What does the only tryptophan in the target chain offer a binder? It gives a broad, flat, greasy surface on a helix, a natural resting place for nonpolar or aromatic side chains. The target is the HalOD1 output domain-containing protein from Halorussus, and the binder is an antibody Fv with a heavy and a light chain. The structures here are computer models, and every statement about better or worse binding is a prediction drawn from them, not a laboratory measurement.

Target sequence: METYLEGASWTVVERVAAAEGVEPTELTPPLGTVLDPEALDELVASLPDSTDPAVTFDYAGYEVAVAADGSVSVTPRDS

Parent sequence at the start: VH: EVQLVQSGPEVKKPGASIKVSCRASGYTFTKYSMTWVRQAPGQGLEWMGWISVKSGESNSAQKFQGRVTMTTDTSTSTAYMEVRSLRSDDTAVYYCARGAPFGSPGPTARYWGQGTLVTVSS VL: DIVMTQSPLSLPVTLGQPASISCRSSRGLPEIQGFHFLNWFQQRPGQSPRRLIHNISIRNSGVPDRFSGSGSRTDFTLKISRVEAEDVGVYYCMQGYEEPHTFGQGTKVEIK

Computed backbone of the complex, before any changes:
């Protein structure tokens, strides 16, 4: 049932929601307003596995880094 | 450059089985699912099911359970779909379509094979 | 199963004029964090289907901007702002939210 909830884009939602203290479905803004979730997942899938960051972007007050192996780090932005 | 090349057309008798192949190139085969869809002559599209290449997990629509087996061979980057106990109403063009990356929301069928016509007649 | 219902099923259109295709789902399709589960496909005569639009409104690479998608929950629309001869074919909506994934019946677009 939850297999579509394991990709890189969904992992981003989970990690940012956890940092915000909310459920993933309640996180605002929706990730889809920042980028195309399919495009992110396709990019990650196109690369050789690596723990080095492949993509970084700002989302919901955080700097998000996604590695080619699908791992995600989330860091609050200090403005 | 994503390509899905399917096996050629087949004519089968009722009760036989058919195994359609779908050879993938232009992407990392093990990072995506494969979806199977069929289209009876003059009719619309009917989703049959999907298989995750990475895990081997698969699911098919209820009407096909028990008769359809989906497999992959990573050494040749090829997906297979077998329909057993063929009936005349299984006559259709069978398509493979590349699904979502493993773990992504929903298979999306972005790239399609050319189709394989399977004709079941007595 | 979620039933997808398209209208019209046959759509003759004059070249250069707009076309609009409706798709309705029997149950609401959720938006989950920008993941929408409604896709549009085009099948030209004698060809395999190709995906035109995913997530309700996002055009695939190489799809002309005269195609647009909109809608939410149960009501979705594909529009062609100015129909060209190459747009002849059958168009399908598809939901990918709940298995079995299901297609609409198809809308045949042809030039009159």
């Amino acid at each position: 049932m939850e297999t579509y909830l394991e990709g890189a884009s969904w992992t981003v939602v989970e990690r940012v929601a956890a940092a915000e203290g909310v459920e993933p479905t309640e996180l605002t803004p929706p990730l889809g307003t920042v980028l195309d979730p399919e495009a992110l997942d396709e990019l990650v899938a196109s690369l050789p596995d690596s723990t080095d960051p492949a993509v970084t972007f700002d989302y919901a007050g955080y700097e998000v880094a996604v590695a080619a192996d699908g791992s995600v780090s989330v860091t609050p932005r200090d403005s | 450059e994503v390509q899905l090349v399917q096996s050629g057309p087949e004519v089968k008798k009722p009760g036989a089985s058919i195994k359609v192949s779908c050879r993938a190139s232009g992407y990392t085969f093990t990072k995506y699912s494969m979806t199977w869809v069929r289209q009876a002559p003059g009719q619309g599209l009917e989703w049959m099911g999907w298989i995750s290449v990475k895990s081997g997990e698969s699911n098919s629509a209820q009407k096909f359970q028990g008769r359809v087996t989906m497999t992959t061979d990573t050494s040749t980057s090829t997906a297979y779909m077998e329909v057993r106990s063929l009936r005349s109403d299984d006559t259709a063009v069978y398509y493979c379509a590349r699904g979502a990356p493993f773990g992504s929301p929903g298979p999306t069928a972005r790239y399609w094979g050319q189709g394989t016509l399977v004709t079941v007649s007595s | 199963d979620i039933v997808m219902t398209q209208s019209p099923l046959s759509l003759p259109v004059t070249l250069g004029q707009p076309a609009s295709i409706s798709c309705r789902s029997s149950r609401g399709l959720p938006e989950i964090q920008g993941f929408h589960f409604l896709n549009w496909f085009q099948q030209r005569p004698g060809q395999s289907p190709r995906r035109l639009i995913h997530n309700i409104s996002i055009r695939n690479s190489g799809v002309p901007d005269r195609f647009s998608g909109s809608g939410s929950r149960t009501d979705f629309t594909l529009k062609i702002s100015r129909v060209e001869a190459e747009d002849v074919g059958v168009y399908y909506c598809m939901q990918g939210y709940e298995e079995p994934h299901t297609f609409g019946q198809g809308t045949k677009v042809e030039i009159k």

How are the residues named? They are counted straight along each chain as shown, so the numbers may differ from standard antibody schemes. The tryptophan is W10, and the light chain covers it with I32 and Q33 from its first CDR loop. The heavy chain sits over a different patch, made of acidic D41 and E42, small A45, and the loop residues L47 and D49. Target E38 and P37 lie toward the light chain, and the loop from Y4 to G7 runs beside the third heavy CDR. Each variant below is compared with the parent sequence of the moment, which changes only when a variant is predicted to bind better.

Would you be able to tell me whether light Q33F damages the interface between this binder and the target?

Result: No, binding is predicted to hold, and the parent sequence stays. Q33, in CDR-L1, lies against target W10, V13 and P30. Its side chain hydrogen-bonds to the backbone of P24, L27 and L31, and its own backbone pairs with that of G32. F33 keeps W10 and V13 and adds P24 and T25, but those hydrogen bonds disappear. The likely reading is that aromatic surface against a greasy patch roughly repays the lost polar contacts.

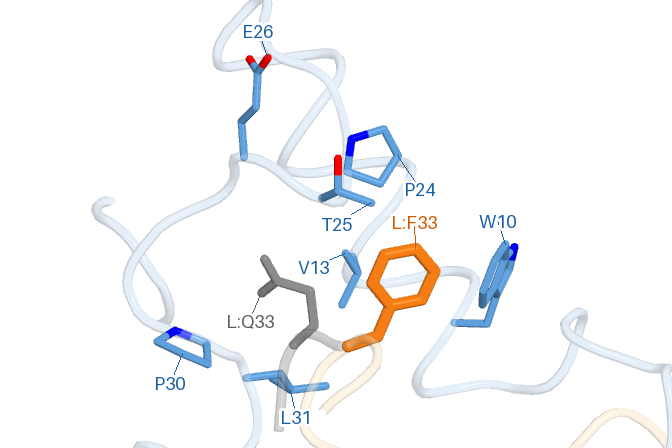
Light Q33F, with the old side chain in gray, the new one in orange and target residues W10, V13, P24, T25, E26, P30 and L31 in blue. The close-ups each come from a single predicted structure, whose polar contacts are dashed; the text goes by what most predictions agree on, which may be fewer bonds.

Say whether heavy T108W + light G34V raises binding.

Result: It doesn't; the pair is predicted to lower it, and the parent sequence stays. Heavy T108, in CDR-H3, only grazes target E38, and light G34, in CDR-L1, only grazes G32 and P37. The model finds no dependable placement for either new side chain, so there are no new contacts to interpret. Both mutations add bulk where the parent has little, which may crowd the interface, but the pair cannot show which one does the harm.

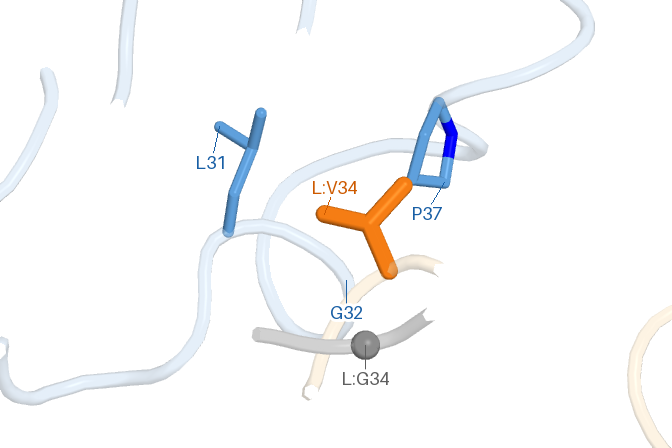
Light G34V, with the variant laid onto the earlier design's pose, near target residues L31, G32 and P37.

Would the heavy K31T variant be preferred over the parent sequence for engaging the target?

Result: No, the parent sequence is expected to bind better, and it stays. K31, in CDR-H1, does three jobs: it forms a salt bridge with target D49, its side chain hydrogen-bonds to the backbone of L47, and it rests against A45. The modeled position of T31 is not reliable enough to list its contacts. Threonine is shorter and uncharged, so it cannot replace the salt bridge, and that probably accounts for the loss.

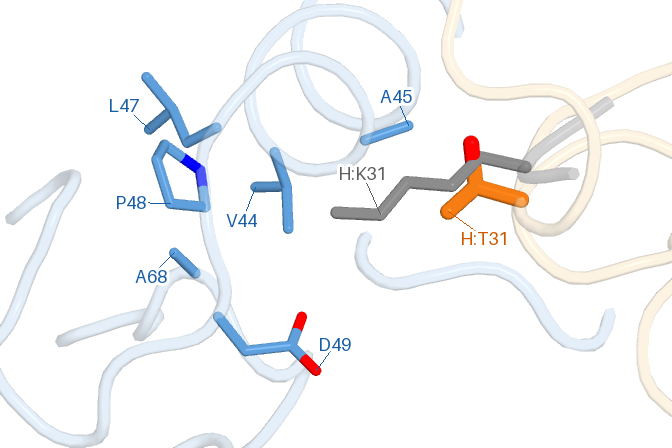
Heavy K31T, shown with target residues V44, A45, L47, P48, D49 and A68.

Would you be able to tell me whether heavy E57H + light I32S damages the interface?

Result: No, binding likely holds, and the parent sequence stays. Heavy E57, in CDR-H2, is only marginally near target T3, and H57 has no lasting contact. Light I32 covers W10, whereas S32 merely brushes T25. Elsewhere, heavy F102 gains A45, while G103 loses its backbone pairing with E6 and G7, and S104 loses its hydrogen bond to D41. On balance contacts are lost, so they do not explain the flat result, and the two mutations cannot be judged apart.

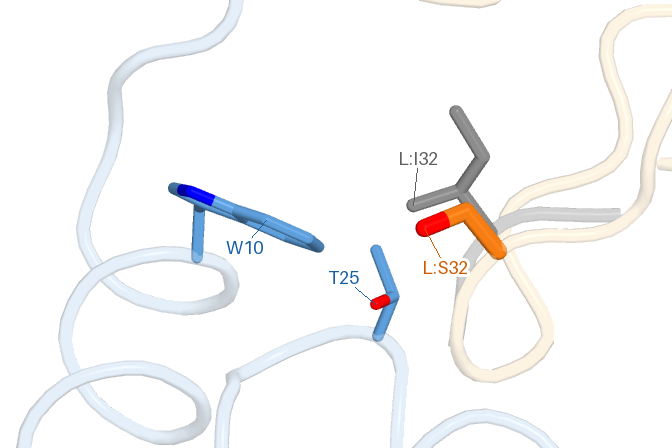
Light I32S, shown with target residues W10 and T25.

Say whether heavy P101K raises binding.

Result: It doesn't; it is predicted to lower it, and the parent sequence stays. P101, in CDR-H3, nestles against target D41, E42 and A45. A lysine might seem ideal beside two acids, yet the model does not place K101 dependably. Opposite charge alone is evidently not enough here. The likelier need is for proline's compact, nonpolar shape.

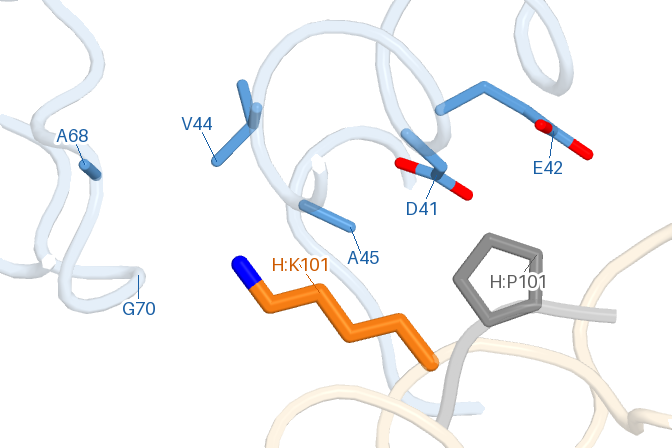
Heavy P101K, shown with target residues D41, E42, V44, A45, A68 and G70.

Would the heavy Y32E variant be preferred over the parent sequence?

Result: No; neither is predicted to bind better, and the parent sequence stays. Y32, in CDR-H1, hydrogen-bonds to target E42 and lies against E42 and A45. E32 keeps only A45, as might be expected when one acid faces another. The binder shifts: heavy T28 pairs backbone to backbone with A45, and K31 gains V44, including a side-chain hydrogen bond to its backbone. In exchange, P101 loses E42 and A45, and G103 loses its backbone bond with E6. The new contacts may offset the lost ones.

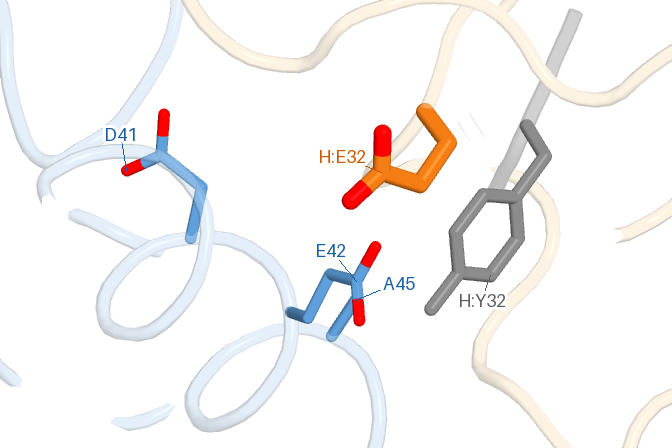
Heavy Y32E, shown with target residues D41, E42 and A45.

Would you be able to tell me whether heavy Y32I damages the interface?

Result: No, binding likely holds, and the parent sequence stays. I32 cannot make tyrosine's hydrogen bond to target E42, and it keeps only the contact with A45. The binder shifts here too. Heavy T28 pairs backbone to backbone with A45, and its side chain hydrogen-bonds to the backbone of A45 and L47. P101 again loses E42 and A45, and G103 loses its backbone bond with G7. As with Y32E, gains at neighboring residues probably cover the loss.

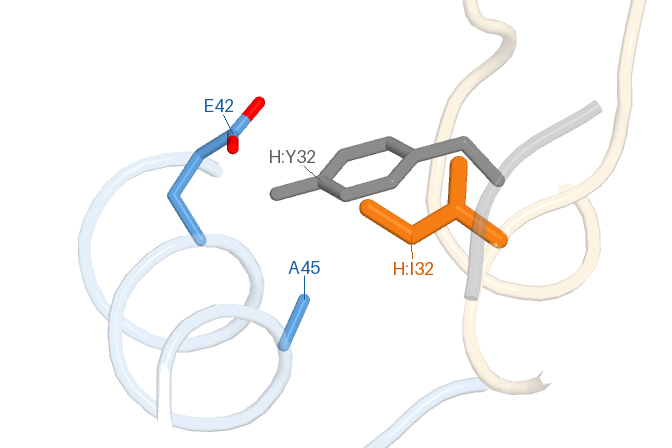
Heavy Y32I, shown with target residues E42 and A45.

Say whether heavy S104R raises binding.

Result: It does, and by a large predicted margin, so R104 is carried forward in a new parent sequence. S104, in CDR-H3, touches and hydrogen-bonds to target D41. R104 leaves D41 and lies against Y4 and E6 instead. Heavy F102 gains G7 and A45, and light I32 gains L5, although G103 loses its backbone bonds with E6 and G7. A long, positively charged side chain suits a stretch with an aromatic ring and an acid, which may be why the exchange pays.

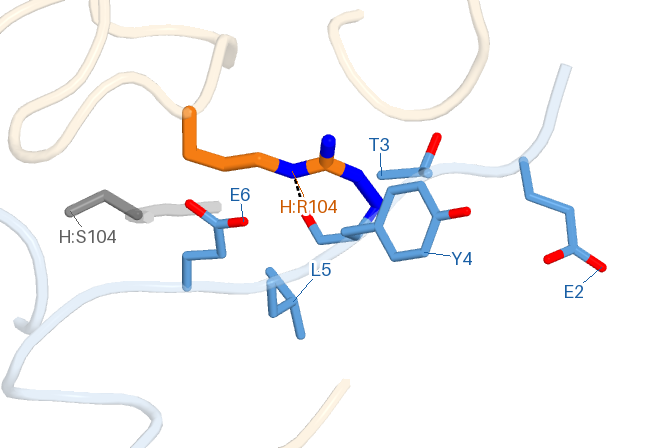
Heavy S104R, with the old binder laid onto the new pose, near target residues E2, T3, Y4, L5 and E6.

Would the heavy P101F + light F35M variant be preferred over the parent sequence?

Result: No, the parent sequence is predicted to bind far better, and it stays. In this parent, heavy P101 touches target D41 and E42, and F101 keeps only D41. Light F35, in CDR-L1, covers L5, S9, W10 and P37, and M35 keeps only P37. Heavy R110 gains E42, but Y32 loses its hydrogen bond to E42, and F102 loses G7 and A45. Replacing a compact proline and an aromatic ring together likely loosens both chains' contacts, though the shares cannot be divided.

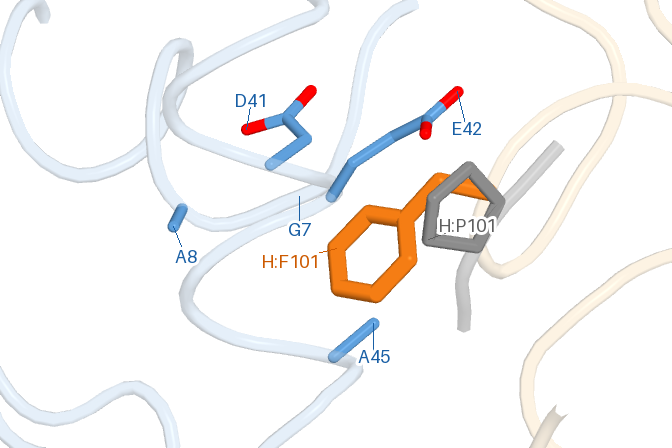
Heavy P101F, shown with target residues G7, A8, D41, E42 and A45.

Would you be able to tell me whether heavy P101R + light E98L damages the interface?

Result: Yes, binding is predicted to suffer badly, and the parent sequence stays. Heavy P101 again starts against target D41 and E42, while light E98, in CDR-L3, only skims M1. Neither R101 nor L98 settles into a position that can be trusted. R101 offers the acids a positive charge, just as K101 does, and the prediction is again unfavorable. That fits a need for a small, nonpolar residue at 101, but the share due to E98L is unknown.

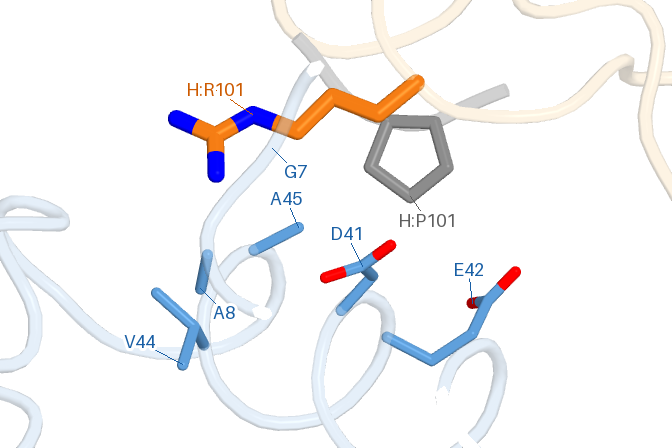
Heavy P101R, shown with target residues G7, A8, D41, E42, V44 and A45.

Say whether light G96V raises binding.

Result: It does, according to the prediction, and V96 is carried forward alongside heavy R104. G96, in CDR-L3, has no lasting contact with the target, and V96 comes only marginally near T3. Heavy F102 even loses its contact with G7. The contacts therefore do not explain the gain. Valine is less flexible than glycine, so a steadier loop is one possibility, but nothing here tests it.

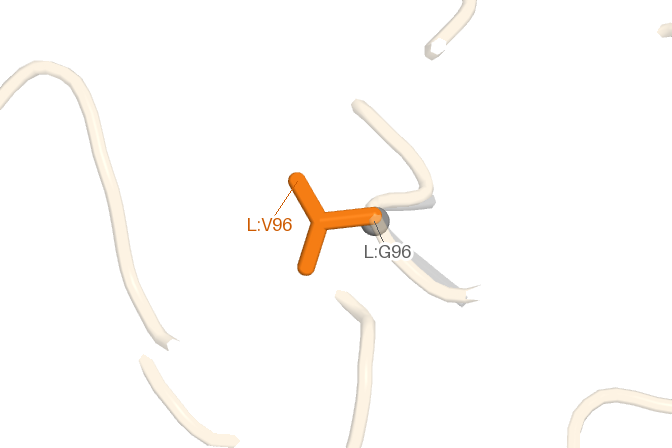
Light G96V, where no target residue is close enough to be drawn.

Would the heavy T108R + light Y97L variant be preferred over the parent sequence?

Result: No, the parent sequence is expected to bind better, and it stays. Heavy T108 has no steady contact, whereas R108 lies against target E38 and forms salt bridges with E38 and D41. Light Y97, in CDR-L3, rests on T3, while L97 only skims Y4. Heavy F102 also gains A8 and D41, and light E99 gains a hydrogen bond to Y4. The interface looks richer, yet the prediction falls. The contacts do not explain this, and the pair does not show which mutation is responsible.

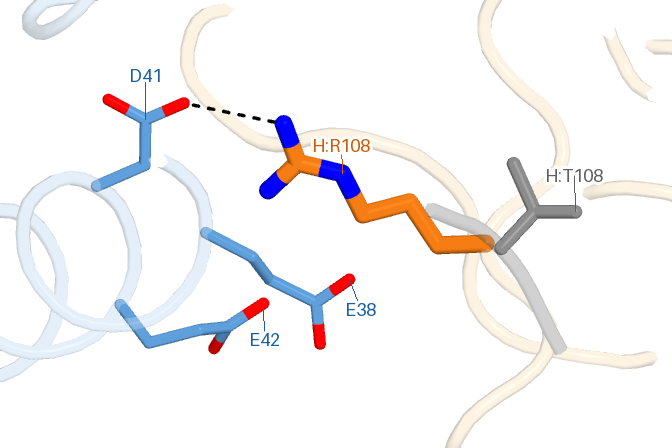
Heavy T108R, shown with target residues E38, D41 and E42.

Would you be able to tell me whether light Y97L + light E98Q damages the interface?

Result: Yes, binding likely suffers, and the parent sequence stays. Both positions are in CDR-L3, near the start of the target chain. Y97 rests on target T3, and L97 keeps only a marginal contact there. E98 has no steady contact, and Q98 comes just within reach of E2. Losing tyrosine's larger aromatic surface may contribute, but the pair alone cannot settle that.

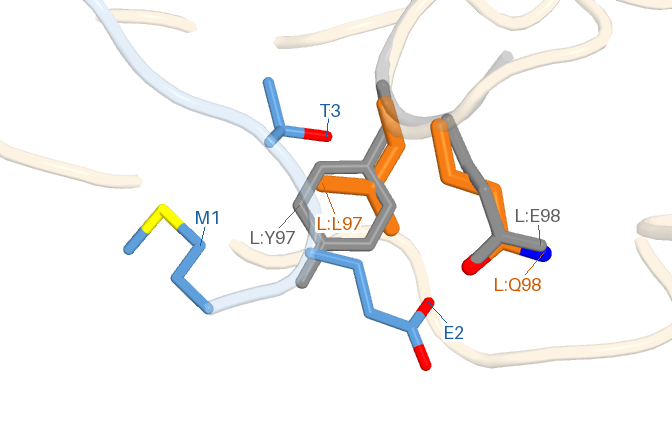
Light Y97L and light E98Q, shown with target residues M1, E2 and T3.

Say whether light E98Q raises binding.

Result: It doesn't; binding is predicted to be flat, and the parent sequence stays. E98 has no steady contact, while Q98 rests against target M1. Glutamine is close to glutamate in size but carries no charge, so the charge at 98 probably matters little. This also informs the preceding pair: with the same parent sequence, E98Q alone does not reproduce the loss.

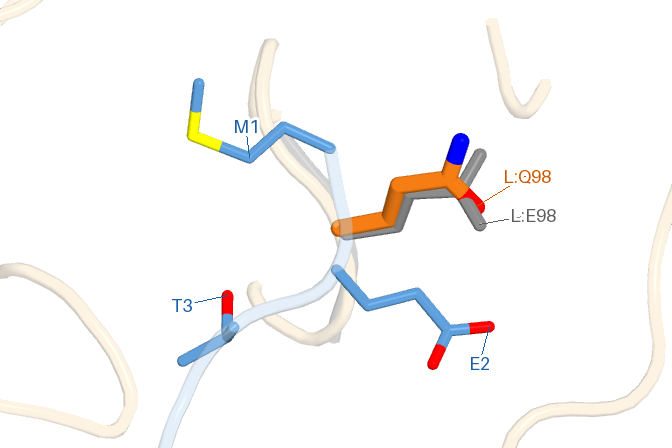
Light E98Q, shown with target residues M1, E2 and T3.

Would the heavy T108R variant be preferred over the parent sequence?

Result: No, the parent sequence is predicted to bind better, and it stays. On its own, R108 still lies against target E38 and forms salt bridges with E38 and D41, where T108 has no steady contact. So this mutation is enough to lower the prediction without any change at light 97. The contacts alone would suggest the opposite. One possible cost is holding a long, flexible side chain in place, which new salt bridges need not repay.

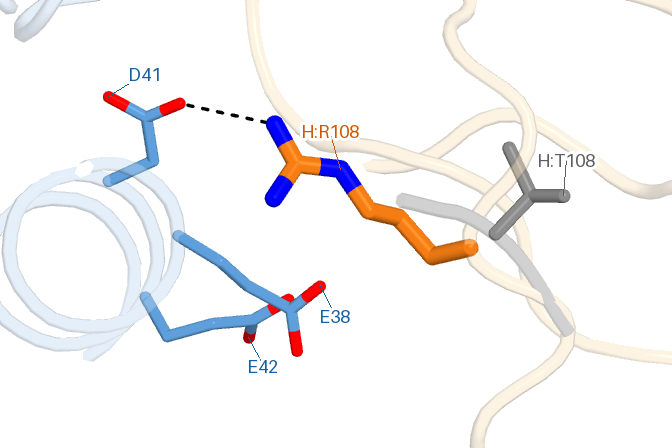
Heavy T108R, shown with target residues E38, D41 and E42.

Would you be able to tell me whether heavy P105N damages the interface?

Result: No, binding likely holds, and the parent sequence stays. In the current model, P105, in CDR-H3, only grazes target T3, and N105 does the same. Swapping a nonpolar residue for a polar one changes little when the side chain is at the fringe, which is probably why the prediction does not move.

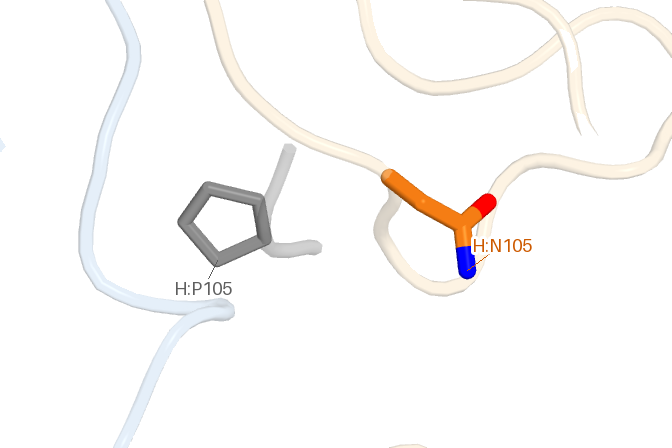
Heavy P105N, with the old binder laid onto the new pose, where no target residue is close enough to be drawn.

Say whether light I56L + light Y97L raises binding.

Result: It does, by prediction, and both mutations are carried forward. I56, in CDR-L2, has no steady contact with the target, and neither does L56. Y97 rests on target T3, while L97 only skims Y4. No contact explains the improvement. Y97L also appears in two pairs predicted to bind worse, so its effect seems to depend on its partners, and neither mutation can be credited alone.

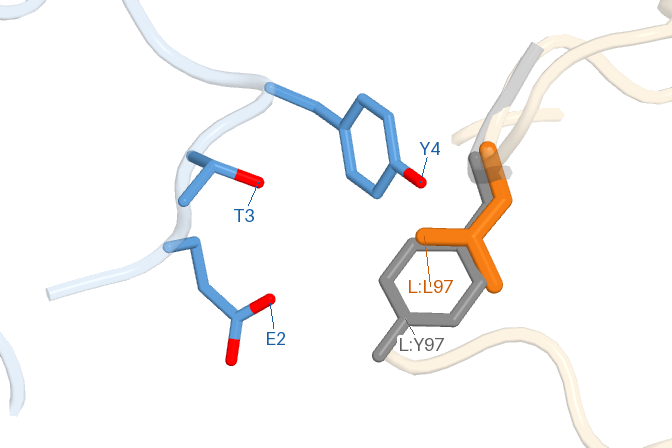
Light Y97L, shown with target residues E2, T3 and Y4.

Would the light F35V variant be preferred over the parent sequence?

Result: No, the parent sequence is expected to bind better, and it stays. F35 covers target L5, S9, W10 and P37. V35 still reaches L5 and P37 but loses S9 and W10, and neighboring Q33 loses a backbone bond with L31. Valine is nonpolar too, so greasiness alone seems insufficient. The size and aromatic ring of phenylalanine are the likely difference.

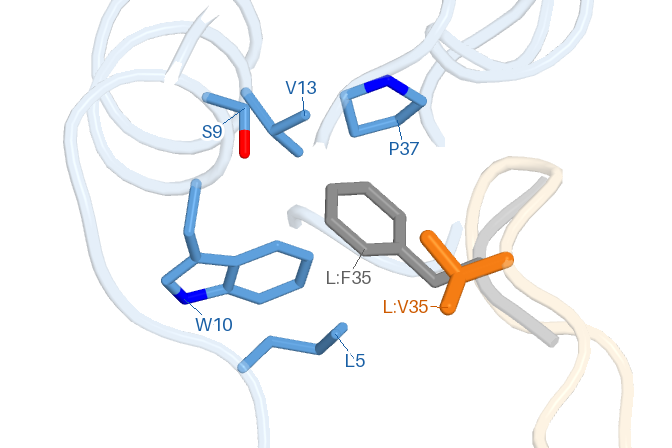
Light F35V, shown with target residues L5, S9, W10, V13 and P37.

Which sequence is the overall best? It is the parent sequence that stands after this last comparison, carrying heavy S104R with light G96V, I56L and Y97L. It is predicted to bind far better than the starting sequence. In its model, the backbone of heavy R104 hydrogen-bonds to target E6 while the residue also lies against E6, and heavy R110 forms salt bridges with E38 and E42.

Final sequence: VH: EVQLVQSGPEVKKPGASIKVSCRASGYTFTKYSMTWVRQAPGQGLEWMGWISVKSGESNSAQKFQGRVTMTTDTSTSTAYMEVRSLRSDDTAVYYCARGAPFGRPGPTARYWGQGTLVTVSS VL: DIVMTQSPLSLPVTLGQPASISCRSSRGLPEIQGFHFLNWFQQRPGQSPRRLIHNLSIRNSGVPDRFSGSGSRTDFTLKISRVEAEDVGVYYCMQVLEEPHTFGQGTKVEIK

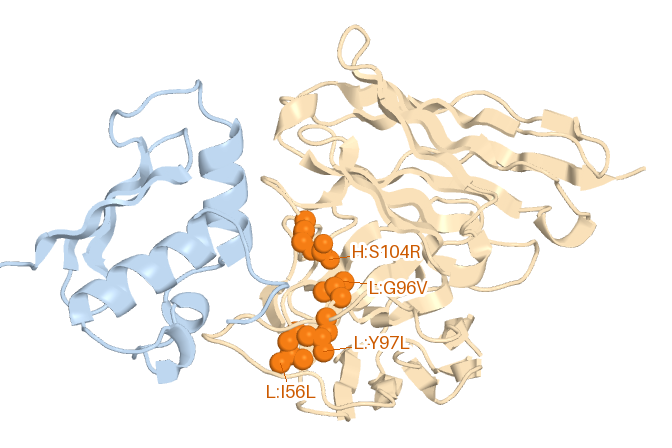
The whole final complex, with the target in pale blue, the binder in pale orange and the side chains that differ from the start as orange spheres.

What does this target want from a binder? On the heavy chain, the predictions favor a long, positively charged residue at 31, where lysine reaches D49 and the backbone of L47, and threonine is predicted to be worse. Position 101 favors compact, nonpolar proline: lysine alone lowers the prediction, and phenylalanine and arginine do so within pairs. Position 104 favors arginine beside Y4 and E6. Position 32 is tolerant, since tyrosine, glutamate and isoleucine come out about equal, with the binder shifting to adapt.

On the light chain, position 35 favors a full aromatic ring over L5, S9, W10 and P37. Valine is worse there, and methionine appears only in a losing pair. Position 33 accepts either glutamine's hydrogen bonds or phenylalanine's surface. The gains involving positions 96, 56 and 97 are worth keeping together, but the contacts do not explain them.

What should be avoided? The target's acidic patch tempts a designer to add positive charge everywhere, yet arginine succeeds at heavy 104 and fails at heavy 108 despite new salt bridges. The predictions favor placing charge selectively, keeping proline at heavy 101 and leaving heavy 108 as threonine. Added bulk at light 34 also calls for caution, though it was tried only together with a change at heavy 108.